# Reading a minibinder interface on a YceI family protein

How does a bundle of helices grip a surface where oily side chains sit right beside charged ones? That was the problem posed by this site on a YceI family protein from Bacteroidota. A binder had to cover nonpolar patches without stranding polar groups away from water. Every structure and binding effect described here was computed, and none was measured.

Target sequence: MNQLIIILAFTFGSFHAGNAQKYFTKTGYISFYSDTPIEKIAGHNKSSSCVFDLSSGKLEFASLIKGFQFEKALMQEHFNENYMESTKFPKATFKGQIENYKPIDVTHNGKINVKVSGQLTIHGITKNISTEGVITVNNSKLNTYAEFNVLVADYGISIPSLVKDQIAKTVKVKVDASLDVIK

The starting minibinder, 90 residues long: GETLEEKKKKLKAKTDKLAEEAKAKYKKYKKAVEDGDDSKKTLSKYKFWKAMYNLLFVIRLFLPDVENDKVVDIAIKVVAKAEKEMKKNQ

A model of the two together, with the target as the first chain:
Amino acid sequence: MNQLIIILAFTFGSFHAGNAQKYFTKTGYISFYSDTPIEKIAGHNKSSSCVFDLSSGKLEFASLIKGFQFEKALMQEHFNENYMESTKFPKATFKGQIENYKPIDVTHNGKINVKVSGQLTIHGITKNISTEGVITVNNSKLNTYAEFNVLVADYGISIPSLVKDQIAKTVKVKVDASLDVIK
Amino acid sequence: GETLEEKKKKLKAKTDKLAEEAKAKYKKYKKAVEDGDDSKKTLSKYKFWKAMYNLLFVIRLFLPDVENDKVVDIAIKVVAKAEKEMKKNQ
């Protein structure tokens, strides 16, 4: 009698307490572009993965470098072979935390401005970054959006120092991921 | 007086030449590094020629799309500076 009650209580408690609400996608959108007078390099990836832990505010992104598409096929080949070395460094990743996180009420539609800090790894090099973003709740679904600049030299991507305009050494990254709940 | 198309034609010719020179040097030092040469001089040359080739490749690739005379003038200055640095690093 007491063992059955204890087993049911542990099973019930474990079932409810063990479910951390996570949201994910395998079709996250990440783009970057360099908008300089000489070059307008733009790449986009529609197959990035994202996992967001609703209880903790932790999130992770991963993108296969070979998944980035370019208008010019020669630029795509060059990006993979010469900039990113994608055979040696196949992924870009971000592991982060929403700062001062309060668990989001997914039953209440709206937009929530957030600040996210974490580790961005590109080309095998990891840097701490902080950026602002927006989480949108819409009918119990989450969308994450952020824009930030990346200084390519920080990640060992060689651009000659001949260009005095440091803007030519940065790219703007856009992240747009629509997440669904994992039970 | 040069026209935009005359500037682009001259710049294309110079950029093509320099890009092939930079590519050859880049491949040379890339192979040396891959073969285990980790000397400071070889690593420095590898990084330099990789950067020169990447710059010249991109200019060559996008130059046909440029329609702004000021952008072509910037590209001329960048390529001239690259040529000067390449001569220093022979």
């Amino acid at each position: 009698m007491n063992q059955l009650i204890i087993i049911l209580a542990f099973t019930f408690g474990s079932f409810h307490a063990g479910n951390a609400q996570k949201y994910f996608t395998k079709t996250g959108y990440i783009s970057f572009y360099s908008d300089t007078p000489i070059e307008k390099i733009a790449g986009h990836n529609k197959s990035s993965s994202c996992v967001f832990d609703l209880s903790s505010g932790k999130l992770e992104f991963a993108s296969l470098i070979k998944g980035f598409q370019f208008e010019k096929a020669l630029m795509q080949e060059h990006f993979n072979e010469n900039y990113m070395e994608s055979t040696k460094f196949p992924k870009a990743t971000f592991k982060g935390q929403i700062e001062n996180y309060k668990p989001i009420d997914v039953t209440h539609n709206g937009k929530i401005n957030v600040k996210v800090s974490g580790q961005l790894t590109i080309h095998g090099i990891t840097k701490n970054i902080s950026t602002e973003g927006v989480i949108t709740v819409n009918n119990s679904k989450l969308n994450t959006y952020a824009e930030f600049n990346v200084l390519v030299a920080d990640y060992g991507i060689s651009i000659p120092s001949l260009v005095k305009d440091q803007i030519a050494k940065t790219v703007k990254v856009k992240v747009d991921a629509s997440l669904d709940v994992i039970k | 007086g040069e026209t935009l198309e005359e500037k682009k034609k001259k710049l294309k010719a110079k950029t093509d030449k320099l890009a092939e020179e930079a590519k050859a040097k880049y491949k040379k030092y890339k192979k040396a590094v891959e073969d285990g040469d980790d000397s400071k001089k070889t690593l420095s040359k590898y990084k330099f020629w990789k950067a020169m080739y990447n710059l010249l490749f991109v200019i060559r690739l996008f130059l046909p799309d440029v329609e702004n005379d000021k952008v072509v003038d910037i590209a001329i200055k960048v390529v001239a500076k690259a040529e000067k640095e390449m001569k220093k690093n022979q």

The binder's second helix lay against the target's helical residues L74, M75, H78 and Y83, reaching strand residues K40 and I41. Its third helix met the target's loops around I38 and L162. Mutations always refer to the binder, and each variant was compared with the working design, the best one so far.

## The loops and the strand

We began on the third helix with V78L+K81W. Binder V78 had rested on target I38, and binder K81 on target L162. With these mutations, the modelled complex seemed far more loosely bound. No reliable binding arrangement emerged. Added bulk may have crowded the loops, though neither mutation could be blamed alone.

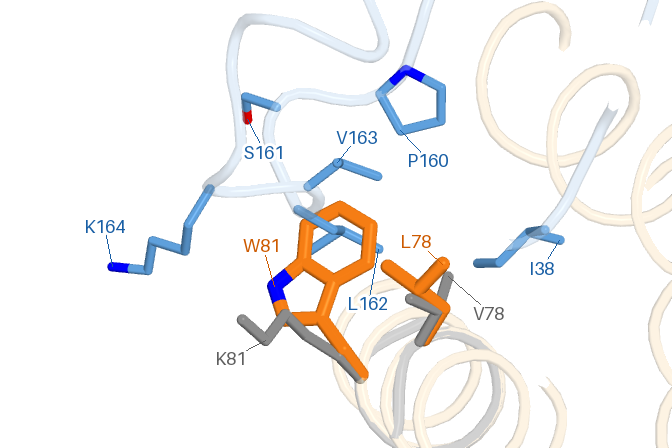
V78L+K81W laid onto the earlier design's pose near target I38 and L162, with old side chains gray, new ones orange and target residues blue. Throughout, dashed lines are the polar contacts of just the one model drawn; the discussion ignores those that don't recur across predictions.

Next came K50Q+V58F. Binder K50 had hydrogen-bonded to the backbone of target N82, while V58 touched target E39. The prediction was that this variant, if tested, should come out behind the working design. Q50 kept the hydrogen bond and F58 reached target I41, M75 and Y83, but binder F62 lost I41 and binder L55 lost target P160. The new ring may have displaced its neighbours.

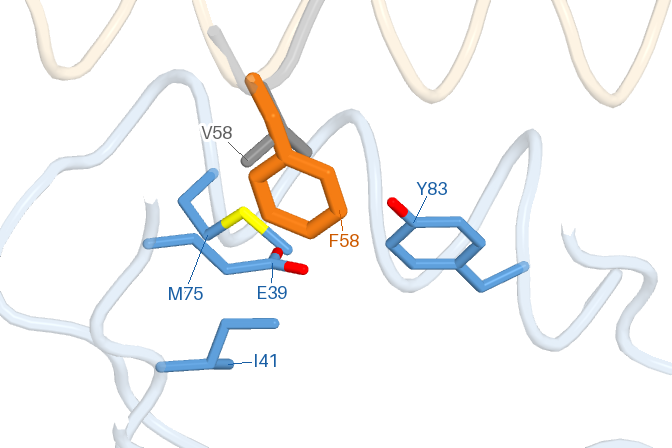
V58F beside target E39, I41, M75 and Y83.

F62Y added a hydroxyl to a ring that lay against target E39, K40, I41 and K72. Here, predicted binding went up. The tyrosine sat against I41, K72 and M75, and binder I74 picked up target Q166. A nonpolar ring with a polar tip plausibly suited this mixed surface, although no new hydrogen bond appeared. F62Y entered the working design.

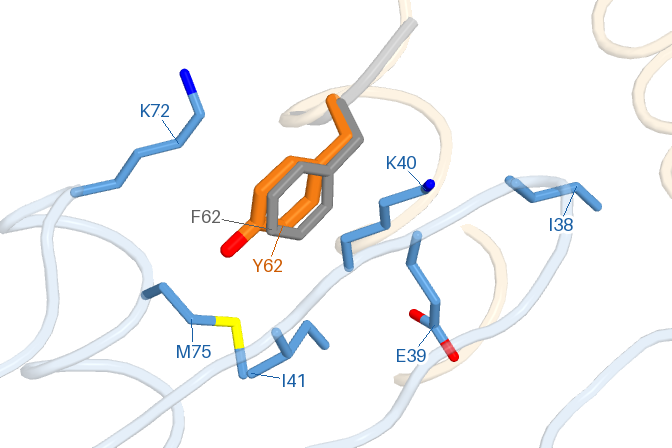
F62Y among target E39, K40, I41, K72 and M75.

In Y26F+A51S, binder Y26 had been hydrogen-bonded to target N82, and A51 had touched target P160. The computed verdict was inconsequential. F26 still leaned on N82 without the hydrogen bond, and S51 stayed against P160. Both positions seemed tolerant of a hydroxyl coming or going, unless the effects cancelled. Neither mutation was kept.

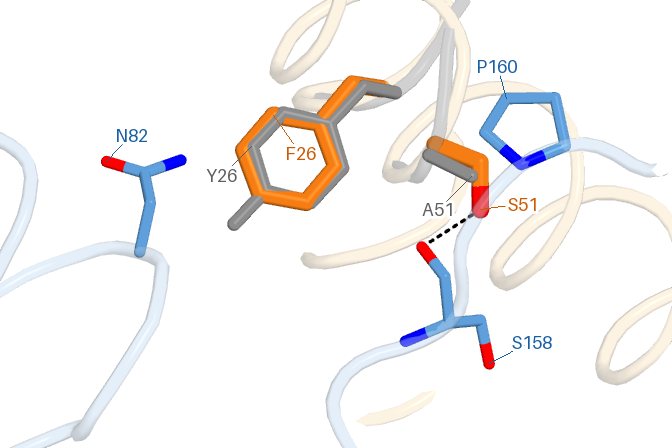
Y26F+A51S with target N82, S158 and P160.

Then came V58Y+A75L. Binder V58 by now touched target E39, I41 and M75, while A75 only grazed target I38. The predicted affinity came out behind the working design's. Y58 hydrogen-bonded to the backbone of target K40, and L75 still hardly reached I38. But binder Y62, V71 and I74 lost their respective contacts with target I41, P37 and Q166. Again, a ring at 58 may have cost more packing than it supplied.

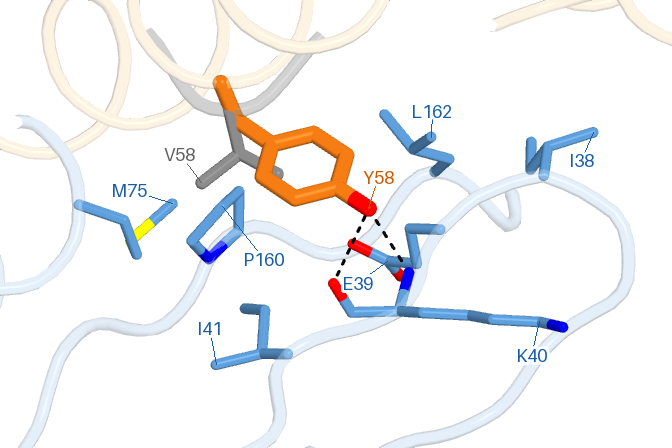
V58Y near target E39, K40, I41 and M75.

## The second helix and its surroundings

F57S replaced a ring that had rested on target L74 and H78. With serine there, the complex was predicted to be far more loosely bound. The model could not place the binder convincingly, probably because so small and polar a side chain left that patch uncovered.

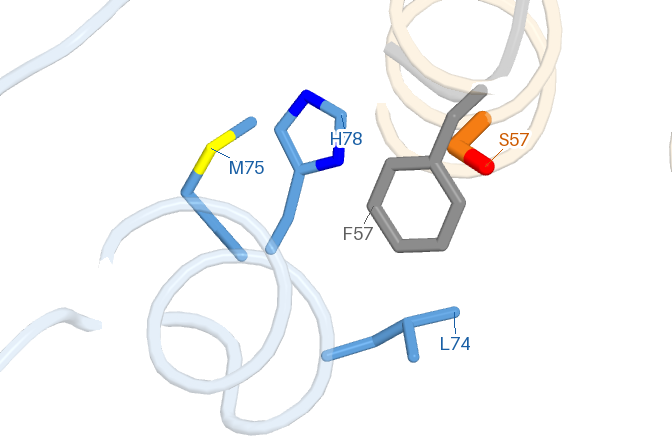
F57S facing target L74, M75 and H78.

V58P put proline where valine had touched target E39, I41 and M75. If tested, this variant would be expected to come out ahead of the working design. P58 itself touched only E39, but its neighbours rearranged. Binder K50 traded its hydrogen bond to target N82 for a salt bridge with target E85, and binder N54 gained a backbone hydrogen bond to target Y83. Binder L55 moved from target V163 and I167 to L162. Proline often bends a helix, and a small bend may have improved the fit. V58P was carried forward.

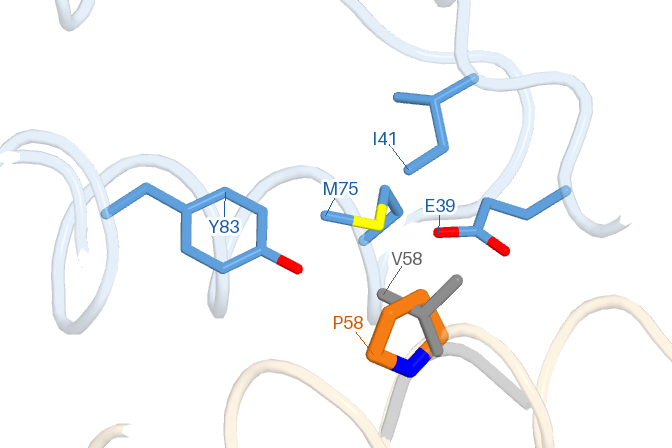
V58P with target E39, I41, M75 and Y83.

P58I+Y62L changed both that proline, against target E39, and the tyrosine spanning target E39, K40, I41, K72 and M75. Predicted binding went down sharply. I58 touched I41 and M75, and L62 touched I38, E39, I41 and K72. However, binder N54 lost its backbone hydrogen bond, binder F57 and V71 lost target M75 and P37 respectively, and binder D65 came close to the similarly negative E39. The helix had perhaps been reseated less comfortably.

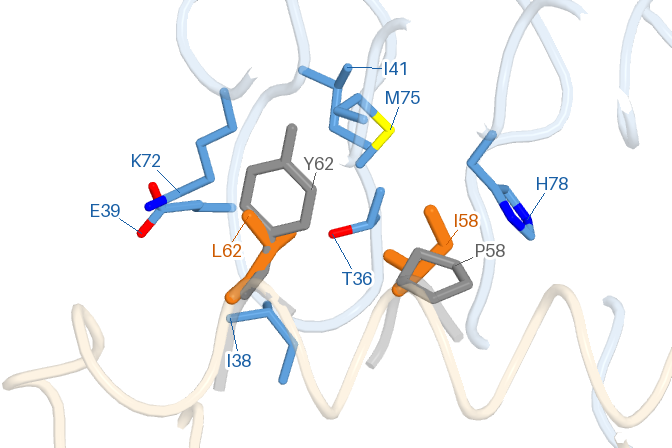
P58I+Y62L near target I38, E39, I41, K72 and M75.

Over on the third helix, V78T altered a valine that now lay against target V163 and Q166. The computed verdict was detrimental. T78 merely brushed target L162, and binder Y62 lost target M75. Threonine is about the size of valine, so polarity was the likelier problem.

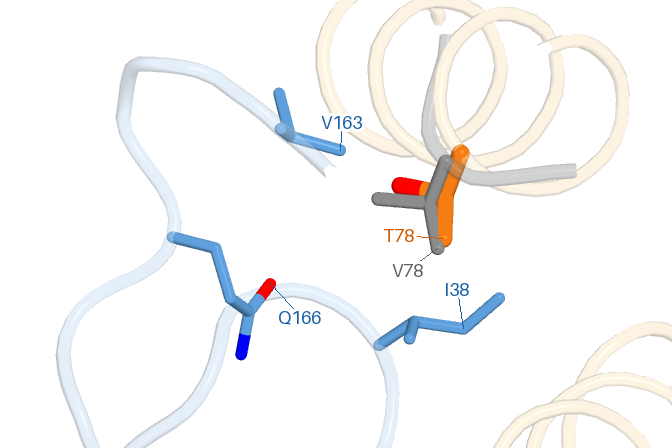
V78T near target I38, V163 and Q166.

F57K returned to the ring that covered target L74, M75 and H78. Its predicted affinity came out far behind the working design's. As with serine, there was no dependable pose. Lysine offered length, but a flexible, charged chain was presumably a poor substitute for a flat nonpolar face.

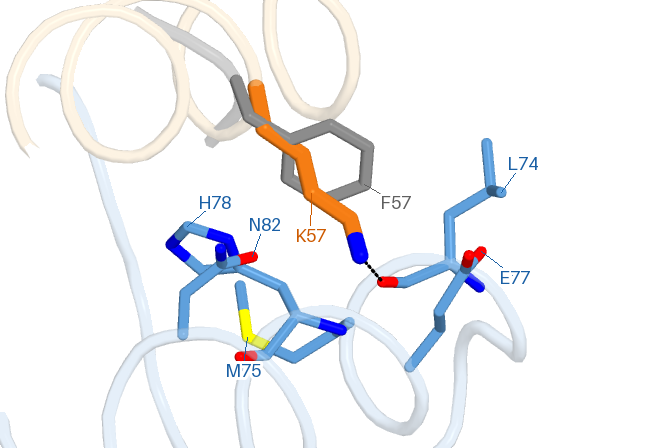
F57K beside target L74, M75, E77 and H78.

I59A shortened a side chain that had pressed against target I38. With alanine, the modelled complex seemed much more loosely bound. A59 scarcely reached target I38 or E39. Binder L55 slid from target L162 to V163, while binder E85 met L162. Removing the branched side chain probably left a gap beside the loop.

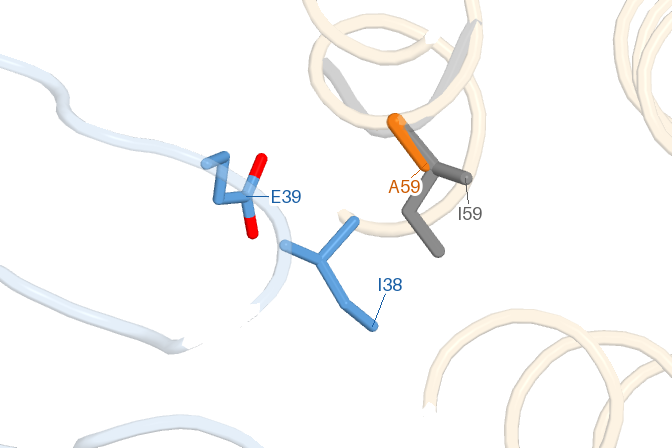
I59A next to target I38 and E39.

L55R placed a charge where leucine had bridged target P160 and L162. In a test, it would be expected to fall far behind the working design. R55 kept only P160. Among the wider shifts, binder Y62 gained a hydrogen bond to the backbone of target K40 but lost target I41, and binder N54 lost its backbone hydrogen bond. The nonpolar loop apparently offered arginine no partner for its charge.

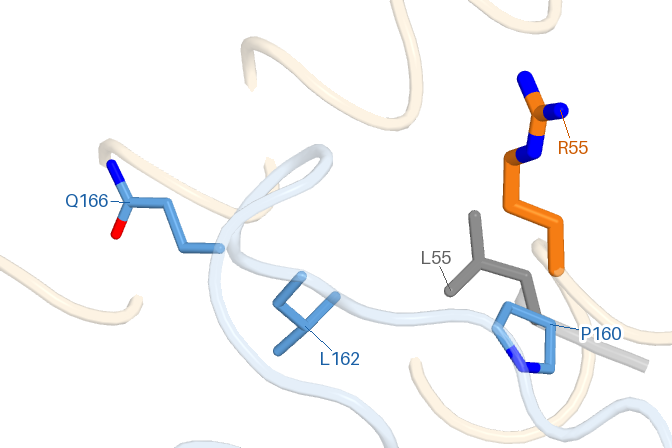
L55R with target P160, L162 and Q166.

## The target's helical face and flanking residues

Now consider N54I+F57H. Binder N54 had hydrogen-bonded to target H78, N82 and Y83, while F57 covered target L74, M75 and H78. Predicted binding dropped steeply. I54 touched the same partners without the hydrogen bonds, and H57 retained only H78. Binder P58 gained M75 and H78, but binder L61 lost target K72. Lost hydrogen bonds, lost nonpolar cover or both could have been responsible.

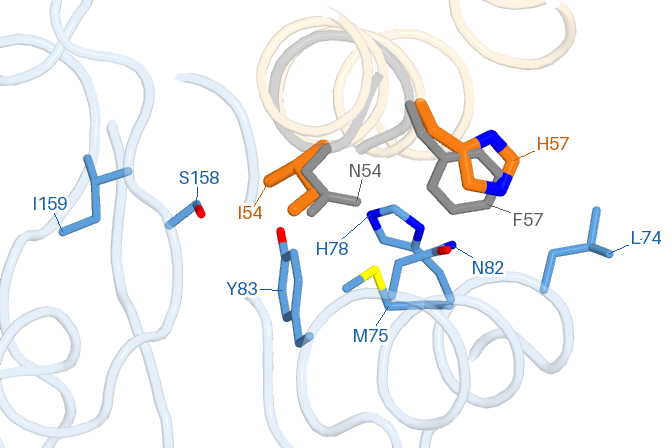
N54I+F57H against target L74, M75, H78, N82 and Y83.

In L61F+V71E, binder L61 had contacted target K72, L74 and M75, and V71 had contacted target P37 and I38. The computed verdict was strongly detrimental. F61 kept the same partners. E71 gave up I38 and formed a salt bridge with target K40, while binder L55 shifted from target L162 to V163. The contacts did not clearly explain so large a loss.

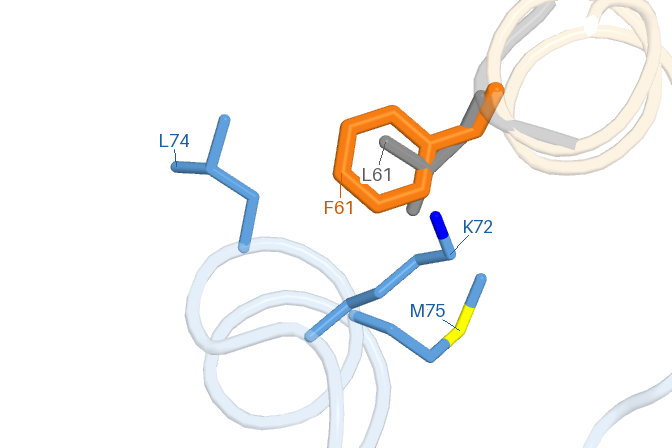
L61F beside target K72, L74 and M75.

Y62H put a smaller ring where tyrosine had spanned target E39, K40, I41, K72 and M75. The predicted affinity came out behind the working design's. H62 hydrogen-bonded to the backbone of K40 and kept K72, but lost E39, I41 and M75. A hydrogen bond seemingly could not replace the larger ring's coverage.

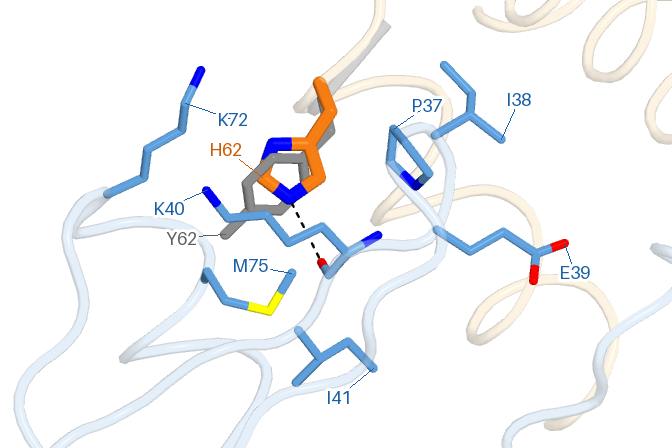
Y62H among target E39, K40, I41, K72 and M75.

F57Y+L61Y changed neighbours that shared target L74 and M75, with F57 also on target H78 and L61 on target K72. With both tyrosines, the complex was predicted to be far more loosely bound. No trustworthy pose was found. Extra bulk or buried hydroxyls may have been at fault, at either position.

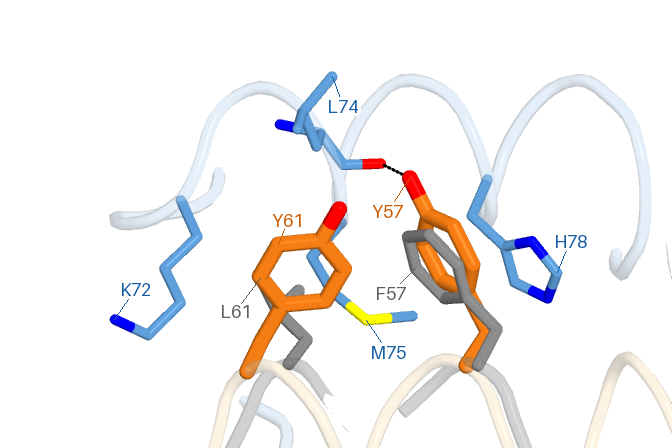
F57Y+L61Y facing target K72, L74, M75 and H78.

L55M exchanged the leucine on target P160 and L162 for another nonpolar residue. If tested, it would be expected to trail the working design. M55 kept only P160, and binder V78 lost target Q166. Arginine had also lost L162, at a greater predicted cost, suggesting that both leucine's branched shape and its nonpolar character mattered.

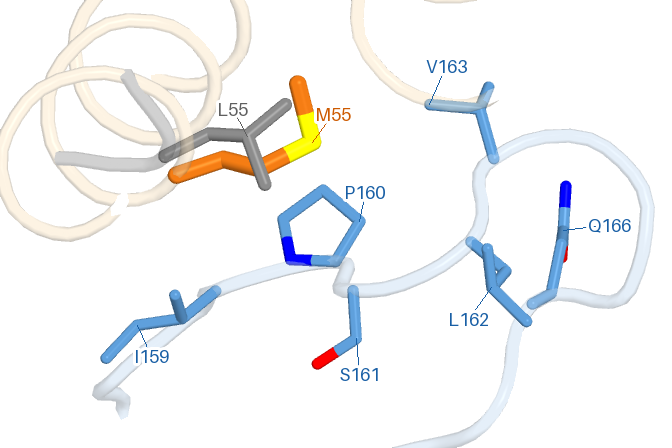
L55M near target P160, L162, V163 and Q166.

V71A+K81A trimmed the third helix, where V71 had touched target P37 and I38, and K81 target L162. Here, predicted binding went up. The alanines kept P37 and L162 respectively. Binder I59 gained a backbone hydrogen bond to target E39, and binder V66 reached I38. Smaller side chains may have let the binder settle against the loops, though the credit could not be divided. Both mutations were kept.

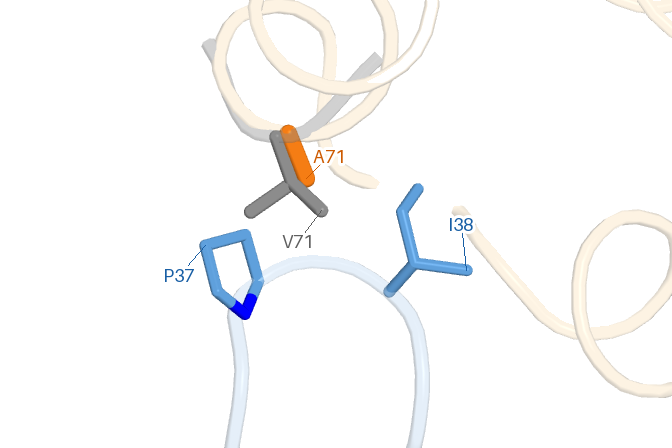
V71A beside target P37 and I38.

## The whole interface

The best design overall combined V58P, F62Y, V71A and K81A. It was predicted to bind far better than the starting design, with a confidently modelled interface.

Its sequence: GETLEEKKKKLKAKTDKLAEEAKAKYKKYKKAVEDGDDSKKTLSKYKFWKAMYNLLFPIRLYLPDVENDKAVDIAIKVVAAAEKEMKKNQ

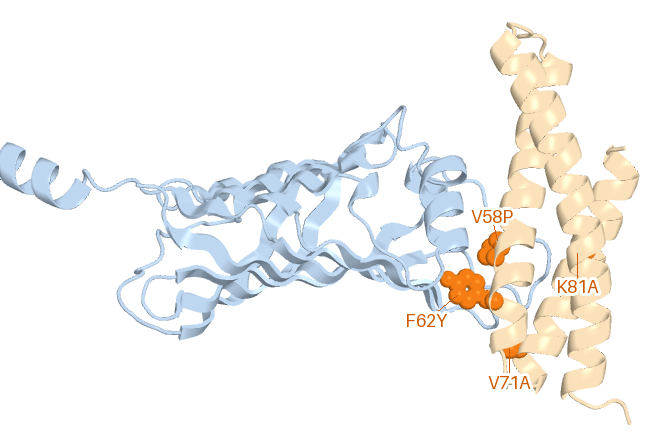
The whole final complex, with the target pale blue, the binder pale orange and side chains that differ from the start as orange spheres.

So what did this target want? The predictions favored a nonpolar core on the binder's second helix: phenylalanine at 57 over target L74, M75 and H78, leucine at 55 across target P160 and L162, and isoleucine at 59 beside target I38 and E39. They preferred proline at 58, and tyrosine at 62 across target I41, K72 and M75. Binder N54, hydrogen-bonding to target H78 and Y83, and binder L61 looked worth keeping, although each was changed only alongside another mutation.

On the third helix, the predictions favored valine at 78 and the pair of alanines at 71 and 81. Around the core, binder K30, K50, D65 and K77 formed modelled salt bridges with target E81, E85, K72 and D165 respectively, though none was tested in isolation.

The predictions argued against polar or charged replacements at binder positions 55, 57 and 78, against shrinking 59 or 62, and, less directly, against bulk at 58 or facing the L162 loop. Above all, they favored preserving close packing, since a new hydrogen bond or salt bridge repeatedly failed to rescue a variant that had lost nonpolar contact.